Designing a minibinder against an HxlR-type helix-turn-helix protein

The starting design was a helical minibinder of 89 residues, set against a bacterial HTH hxlR-type domain-containing protein.

Target sequence: MKQYNIPIEATLEIIGGKWKVVILCHLTKGTKRTSELQRLIPEISVRMLTQQLRELEEDGVIIREIYKEIPPRVEYSLTDYGWSLQNVLNQLTAWGERCIDRKNTEVK

Starting binder sequence: SEIREIIEELKEILSSDPEKNLRKLASLGARLVELSGNPEAQDFFGYYVAMTGIPDFDEEGEVDVEEEEAEWRILAIRFLVEVVEKQLQ

This is the structural model for those sequences.
Amino acid sequence: MKQYNIPIEATLEIIGGKWKVVILCHLTKGTKRTSELQRLIPEISVRMLTQQLRELEEDGVIIREIYKEIPPRVEYSLTDYGWSLQNVLNQLTAWGERCIDRKNTEVK
Amino acid sequence: SEIREIIEELKEILSSDPEKNLRKLASLGARLVELSGNPEAQDFFGYYVAMTGIPDFDEEGEVDVEEEEAEWRILAIRFLVEVVEKQLQ
């Protein structure tokens, strides 16, 4: 059984790192193809985006929908578990907005 | 050019034994997407990795997938090569 000192450690195992919360924020706005996520996050590498999406799927927060059609198509969206993070993502975004405002005031 | 070299290597693998080279297809495919910047190629690459389950391109071995899945992932790589090749014309 995995042990945690405080519960936020479990949170970080799922959404920690530079890219996962950014990906999740975009997915709250609707289903996306891989190229759409890449366009929205231009600084992420192809390899990193692939790995991040794989990890989020393994953790059950996103679902990968595979369409066996010609040409082949794949899309990503949030699971019910992923949607349960929406309020967390909103609060992180709001905190980030305040952080930006603080930095702009300090630059003067 | 590096793009044309990668296309030729992918075509060679696709014509010989793609099922024994799934990780190399992933590595070359990712590189081709990076160099071309082609969004359709990236979507086909996304399909390929979804069908193979290859999150680490440096690992050895093959994934165990059904034969129908094999055909779909190989088809995705063929489309990837095709759209990048058309971009060069």
């Amino acid at each position: 059984m995995k042990q945690y000192n405080i519960p936020i450690e479990a949170t970080l195992e799922i959404i920690g790192g530079k890219w996962k919360v950014v990906i999740l924020c975009h997915l709250t706005k609707g289903t996306k193809r891989t190229s759409e996520l890449q366009r929205l996050i231009p600084e992420i590498s192809v390899r990193m985006l692939t790995q991040q999406l794989r990890e989020l799927e393994e953790d059950g927060v996103i679902i990968r929908e595979i369409y066996k059609e010609i040409p082949p198509r794949v899309e990503y969206s949030l699971t019910d578990y992923g949607w349960s993070l929406q309020n967390v993502l909103n609060q992180l975004t709001a905190w980030g907005e305040r952080c930006i405002d603080r930095k702009n005031t300090e630059v003067k | 050019s590096e793009i044309r070299e990668i296309i030729e290597e992918l075509k060679e693998i696709l014509s010989s034994d793609p099922e024994k080279n799934l990780r190399k297809l992933a590595s070359l495919g990712a590189r081709l997407v990076e160099l071309s910047g082609n969004p359709e190629a990236q979507d086909f690459f996304g399909y390929y990795v979804a069908m193979t389950g290859i999150p680490d391109f440096d690992e050895e071995g093959e994934v165990d997938v059904e034969e129908e899945e094999a055909e779909w992932r190989i088809l995705a790589i063929r489309f990837l090569v095709e759209v990048v090749e058309k971009q060069l014309q």

All structures and shifts in binding described here were computed, and none was checked by experiment.

Binder helix 3 ran through the middle of the interface, with Asp43 beside target Arg33, Thr34 and Ser35, and Tyr47 against target Ile66, Pro72, Arg73 and Val74. Helix 2 met target Val46 and Arg47, while helix 4 laid Trp72, Leu75 and Phe79 along the target loop from Lys68 to Pro72. This design was the first running best.

1. F79E was predicted to diminish binding greatly. In binder helix 4, Phe79 had rested against target Ile70, Pro71 and Pro72, and with glutamate there the binder could not be placed reliably. A carboxylate is costly to strip of water, and these nonpolar side chains probably offered nothing in return. The starting design was kept.

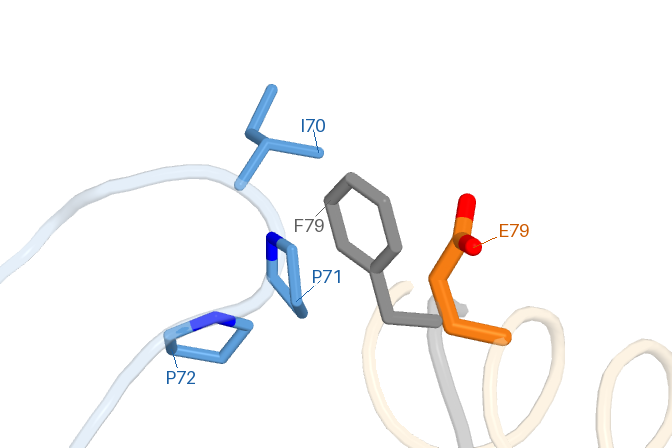
F79E beside target Ile70, Pro71 and Pro72, with the old side chain gray, the new one orange and target residues blue. These views use one predicted model apiece and draw its polar contacts as dashes; the discussion ignores those that don't recur across predictions.

2. With G46Q+Y47T, predicted affinity fell steeply. In binder helix 3, Gly46 had grazed target Thr34, Val74 and Tyr76, while Tyr47 covered the patch around target Ile66 and Pro72. No dependable arrangement emerged for this candidate, which was dropped. Glutamine may have crowded a close approach, or threonine may have left the patch bare.

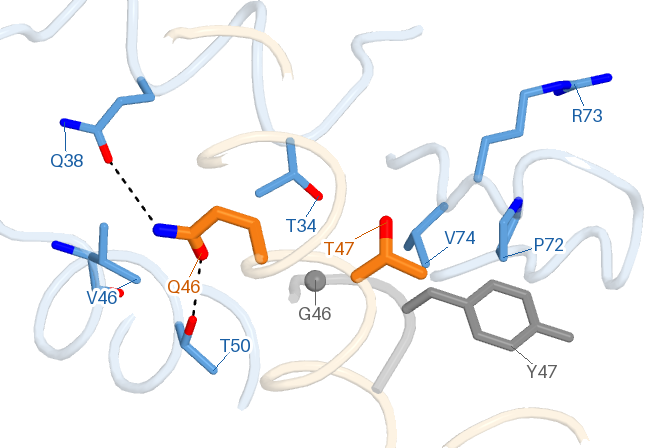
G46Q+Y47T with target Thr34, Pro72, Arg73 and Val74 among the surrounding residues.

3. F44L was expected to enhance affinity. Phe44, in binder helix 3, had leaned on target Pro71 and Pro72, which leucine only brushed. Binder Phe45 gained contact with target Thr50, while binder Gln42 lost its contact with target Thr34 and its hydrogen bond to Gln38. The smaller side chain may have let the helix settle differently, though the contacts did not clearly explain the gain. This candidate became the running best.

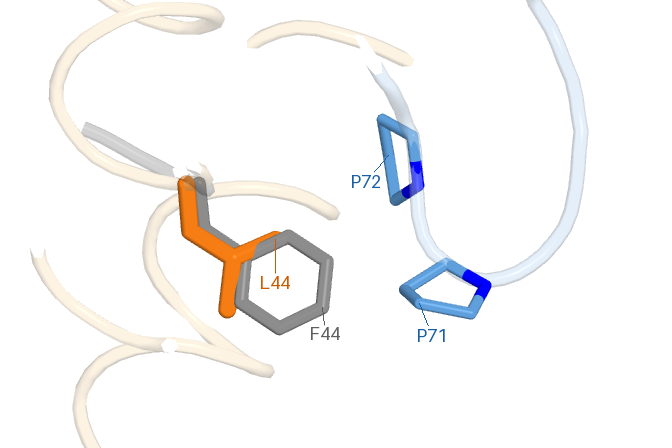
F44L next to target Pro71 and Pro72.

4. S27D+F45T was predicted to impair binding severely. Ser27 of binder helix 2 had hydrogen-bonded to target Arg47, and Phe45 of helix 3 had covered target Val46 and Thr50. The candidate had no well-defined position on the target and was discarded. Losing the ring's nonpolar surface was a plausible cause, although the new aspartate could also have contributed.

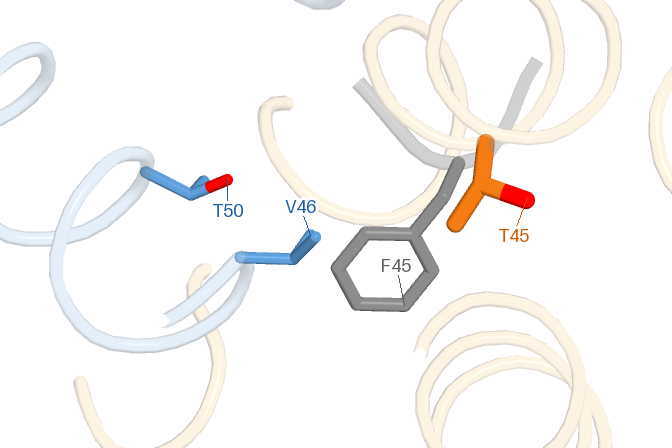
F45T beside target Val46 and Thr50.

5. Predicted affinity fell sharply with S27V+E34Q, both in binder helix 2. Valine, lacking a hydroxyl, lost the hydrogen bond to target Arg47. Gln34 stayed against target Val46 and added a hydrogen bond to its backbone. Despite some gains elsewhere, binder Phe45, Tyr47 and Phe79 lost touch with target Thr50, Val74 and Pro71, respectively. Removing both a hydroxyl and a negative charge near an arginine may have been costly. Neither change was kept.

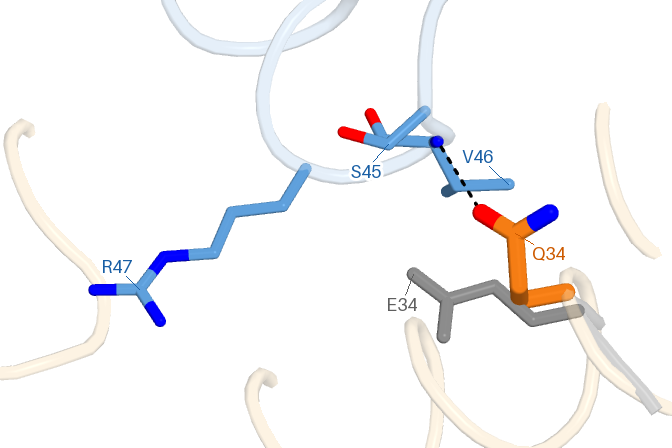
E34Q with target Ser45, Val46 and Arg47.

6. D43Q alone was expected to reduce affinity greatly. Asp43, in binder helix 3, had formed a salt bridge with target Arg33 and hydrogen bonds with the Ser35 side chain and the backbone of Thr34 and Ser35. With glutamine, the binder's placement became uncertain. The site appeared to need a short, charged hydrogen-bond acceptor, which a longer, neutral amide could not mimic. Aspartate stayed.

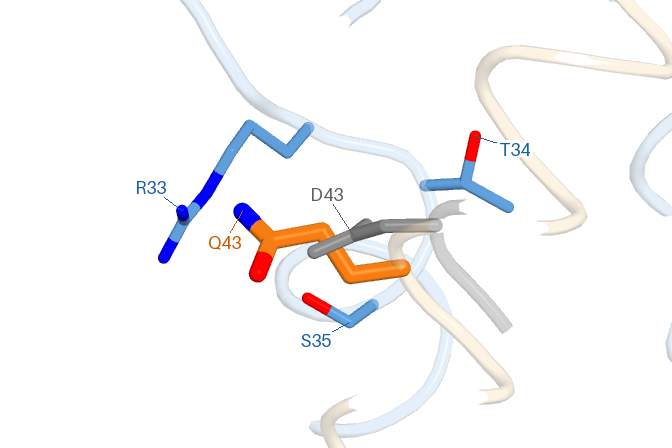
D43Q laid onto the earlier design's pose, beside target Arg33, Thr34 and Ser35.

7. For E69D+W72I, in binder helix 4, predicted affinity fell a long way. Asp69 preserved the salt bridge to target Lys68. Tryptophan, however, had spanned target Lys68, Glu69, Ile70 and Pro72, and isoleucine reached only Pro72. The loss of the broad indole surface seemed the likelier cause, though it was not tested alone. The running best stood.

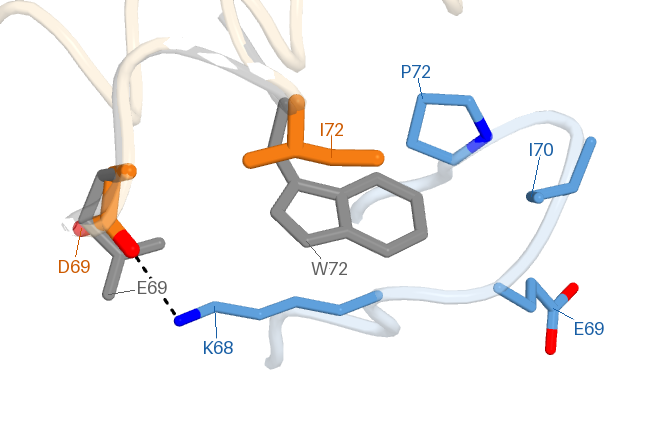
E69D+W72I along target Lys68, Glu69, Ile70 and Pro72.

8. Q42R+V49I was predicted to diminish binding markedly. In binder helix 3, Gln42 had lain against target Ser35 and Gln38, and Val49 against target Thr50. No trustworthy complex was obtained, and the pair was set aside. Arginine may have brought unwelcome positive charge toward target Arg33, or isoleucine may have been too bulky.

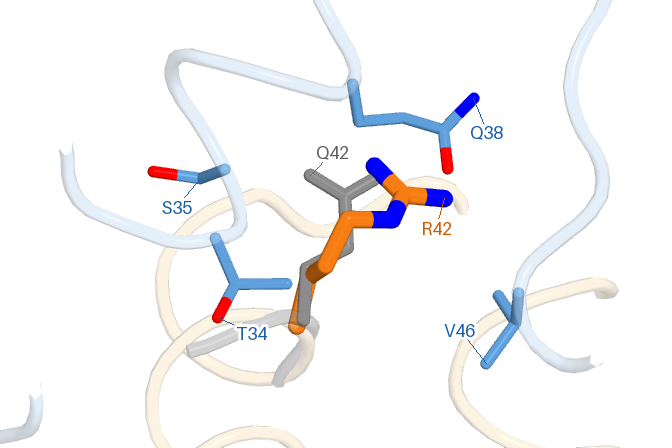
Q42R with target Thr34, Ser35, Gln38 and Val46.

9. V33A+D56E was expected to reduce affinity. Val33 in binder helix 2 had sat against target Val46, which alanine scarcely reached. Binder loop position 56 made no lasting target contact with either acid. Thinner nonpolar cover of target Val46 may have explained the decline, even though binder Glu34 gained a hydrogen bond to that residue's backbone. Neither change went forward.

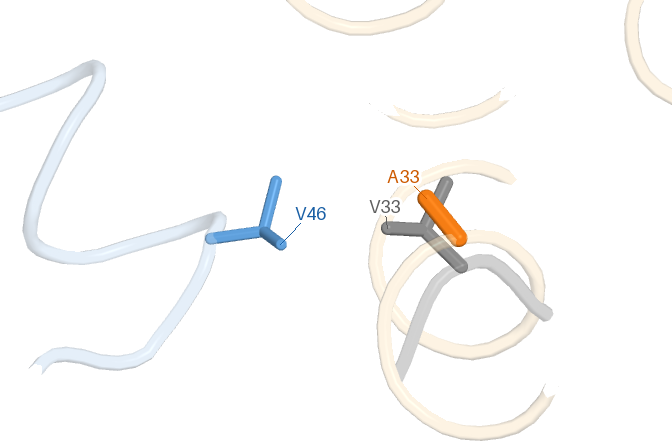
V33A facing target Val46.

10. With G29A+P55K, predicted affinity rose. In the binder loop, Lys55 kept proline's contact with target Arg54 and added a salt bridge to target Glu58. Position 29 in helix 2 had no stable target contact before or after, but alanine generally favors a helix more than glycine does. Target Arg47 gained a backbone hydrogen bond with binder Ser27 and switched its salt bridge from binder Asp58 to Glu34. The added charge, a steadier helix or both may have helped. Both changes joined Leu44 in the running best.

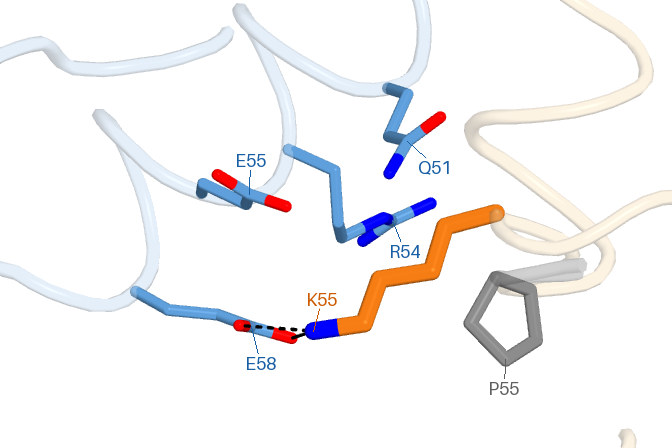
P55K near target Gln51, Arg54, Glu55 and Glu58.

11. V49L was predicted to impair binding heavily. Like valine, leucine at this helix 3 position touched target Thr50 and made a backbone hydrogen bond to target Arg54. Yet binder Phe45 lost contact with Thr50, and binder Ser27 and Glu34 lost their polar links to target Arg47. The longer side chain probably disturbed the surrounding fit, showing why a residue's own contacts can be a poor guide. Valine was retained.

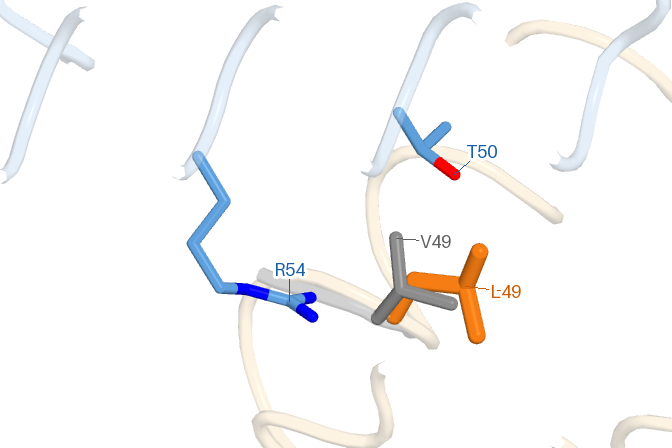
V49L beside target Thr50 and Arg54.

12. Predicted affinity fell drastically with Q42L+D43Y in binder helix 3. Leucine replaced an amide next to target Ser35 and Gln38, and tyrosine replaced the carboxylate paired with target Arg33. The candidate lacked a convincing binding mode and was dropped. As with D43Q, dismantling the polar network around binder Asp43 was a likely cause.

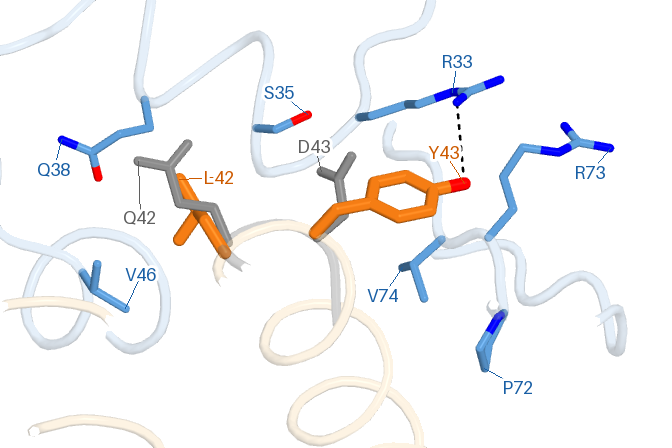
Q42L+D43Y with target residues including Arg33, Ser35 and Gln38.

13. E34V+F79P was expected to reduce affinity substantially. In binder helix 2, Val34 touched target Val46 but could not keep glutamate's salt bridge to Arg47. In helix 4, Pro79 only skimmed target Pro71 and Pro72, whereas phenylalanine had covered both along with Ile70. Proline also lacks a backbone NH and may have distorted the helix. Either change could have done the damage, and both were left behind.

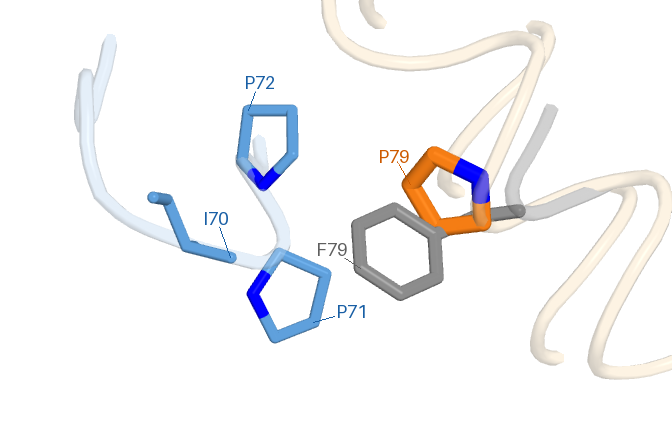
F79P next to target Ile70, Pro71 and Pro72.

14. R31T+L44F was predicted to boost binding. Arg31 in binder helix 2 had hardly met target Arg47; threonine hydrogen-bonded to it and may also have relieved repulsion between like charges. The restored Phe44 again leaned on target Pro71 and Pro72, and binder Glu34, Tyr47 and Ala50 gained contact with target Val46, Val74 and Ile66, respectively. Because leucine had been favored earlier, either threonine outweighed a cost of the ring or the ring suited the altered surroundings. This candidate became the running best.

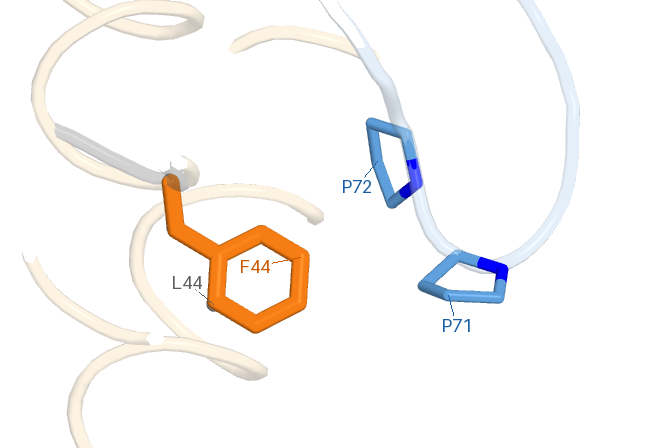
L44F beside target Pro71 and Pro72.

15. Under Y47L+K55Y, predicted affinity fell. Leu47 in binder helix 3 still met target Ile66, Pro72 and Val74 but missed Arg73. In the loop, Tyr55 added contact with target Thr50 and a hydrogen bond to Arg64, but gave up the salt bridge to Glu58. The backbones of binder Val49 and Ala50 also lost their hydrogen bonds to target Arg54. The new contacts apparently did not repay these losses, so the running best held.

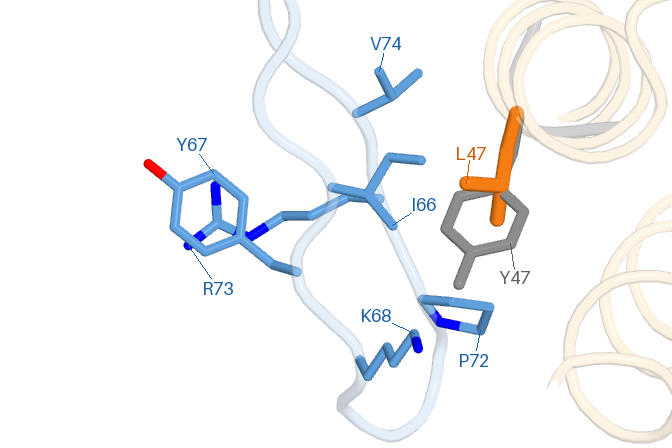
Y47L with target residues including Ile66, Pro72, Arg73 and Val74.

16. A30F was predicted to diminish binding severely. Ala30 in binder helix 2 had nestled against target Arg47, and with phenylalanine the binder found no reliable seat. There was probably too little room for a ring where the helix approached the arginine so closely. Alanine remained.

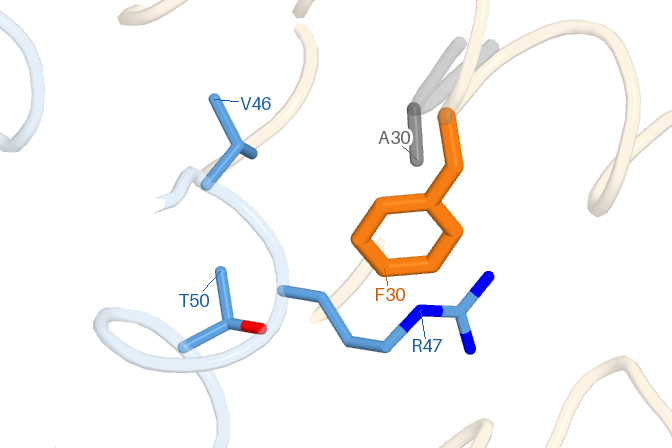
A30F near target Val46, Arg47 and Thr50.

17. S27Y+P39L was expected to reduce affinity by a wide margin. The backbone of Ser27 in binder helix 2 had hydrogen-bonded to target Arg47, while Pro39 in helix 3 lightly touched target Ser35. The complex could not be modelled with confidence, and the pair was rejected. Tyrosine may have crowded the arginine, or losing proline may have altered the start of helix 3.

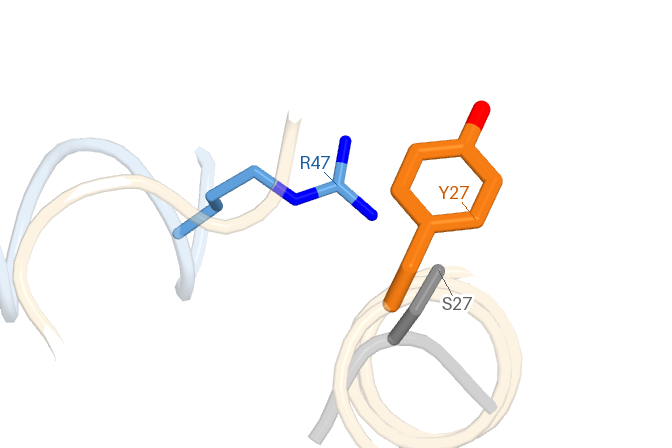
S27Y beside target Arg47.

The best design overall was candidate 14, whose predicted affinity rose far above that of the start. It carried G29A+R31T+P55K, with position 44 back at phenylalanine.

Final binder sequence: SEIREIIEELKEILSSDPEKNLRKLASLAATLVELSGNPEAQDFFGYYVAMTGIKDFDEEGEVDVEEEEAEWRILAIRFLVEVVEKQLQ

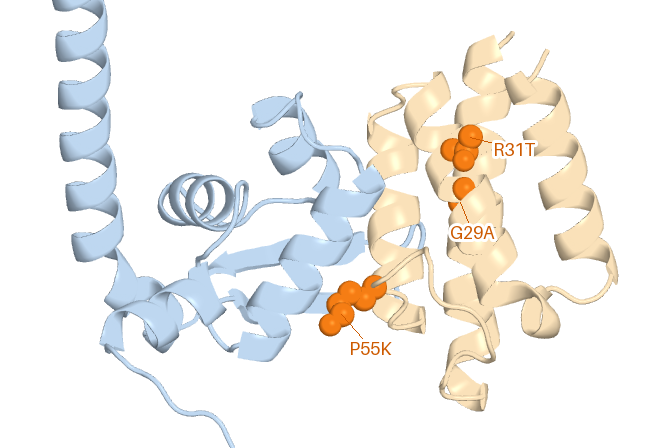
The whole final complex, with the target pale blue, the binder pale orange and side chains that differ from the start as orange spheres.

Taken together, the predictions favored a binder with well-placed polar partners: Asp43 for target Arg33, Thr34 and Ser35, and Lys55 for target Glu58. Around target Arg47, they favored small or acidic binder residues, namely Ser27, Ala30, Thr31 and Glu34, with Ala29 in the same helix. The three retained changes each arrived in a pair, so their separate worth remained uncertain.

The favored designs also covered the target's nonpolar patches. Binder Tyr47, Trp72 and Phe79 spread broad rings over the region from target Ile66 to Val74, and binder Val33, Phe45 and Val49 covered target Val46 and Thr50. Binder position 44 accepted leucine or phenylalanine.

The clearest things to avoid, each predicted to impair binding on its own, were a neutral amide at binder position 43, a negative charge at 79, a large ring at 30 and the longer leucine at 49. Paired changes also argued against enlarging binder Gly46 or Ser27, shrinking Val33, and removing the rings at 45, 47 and 72.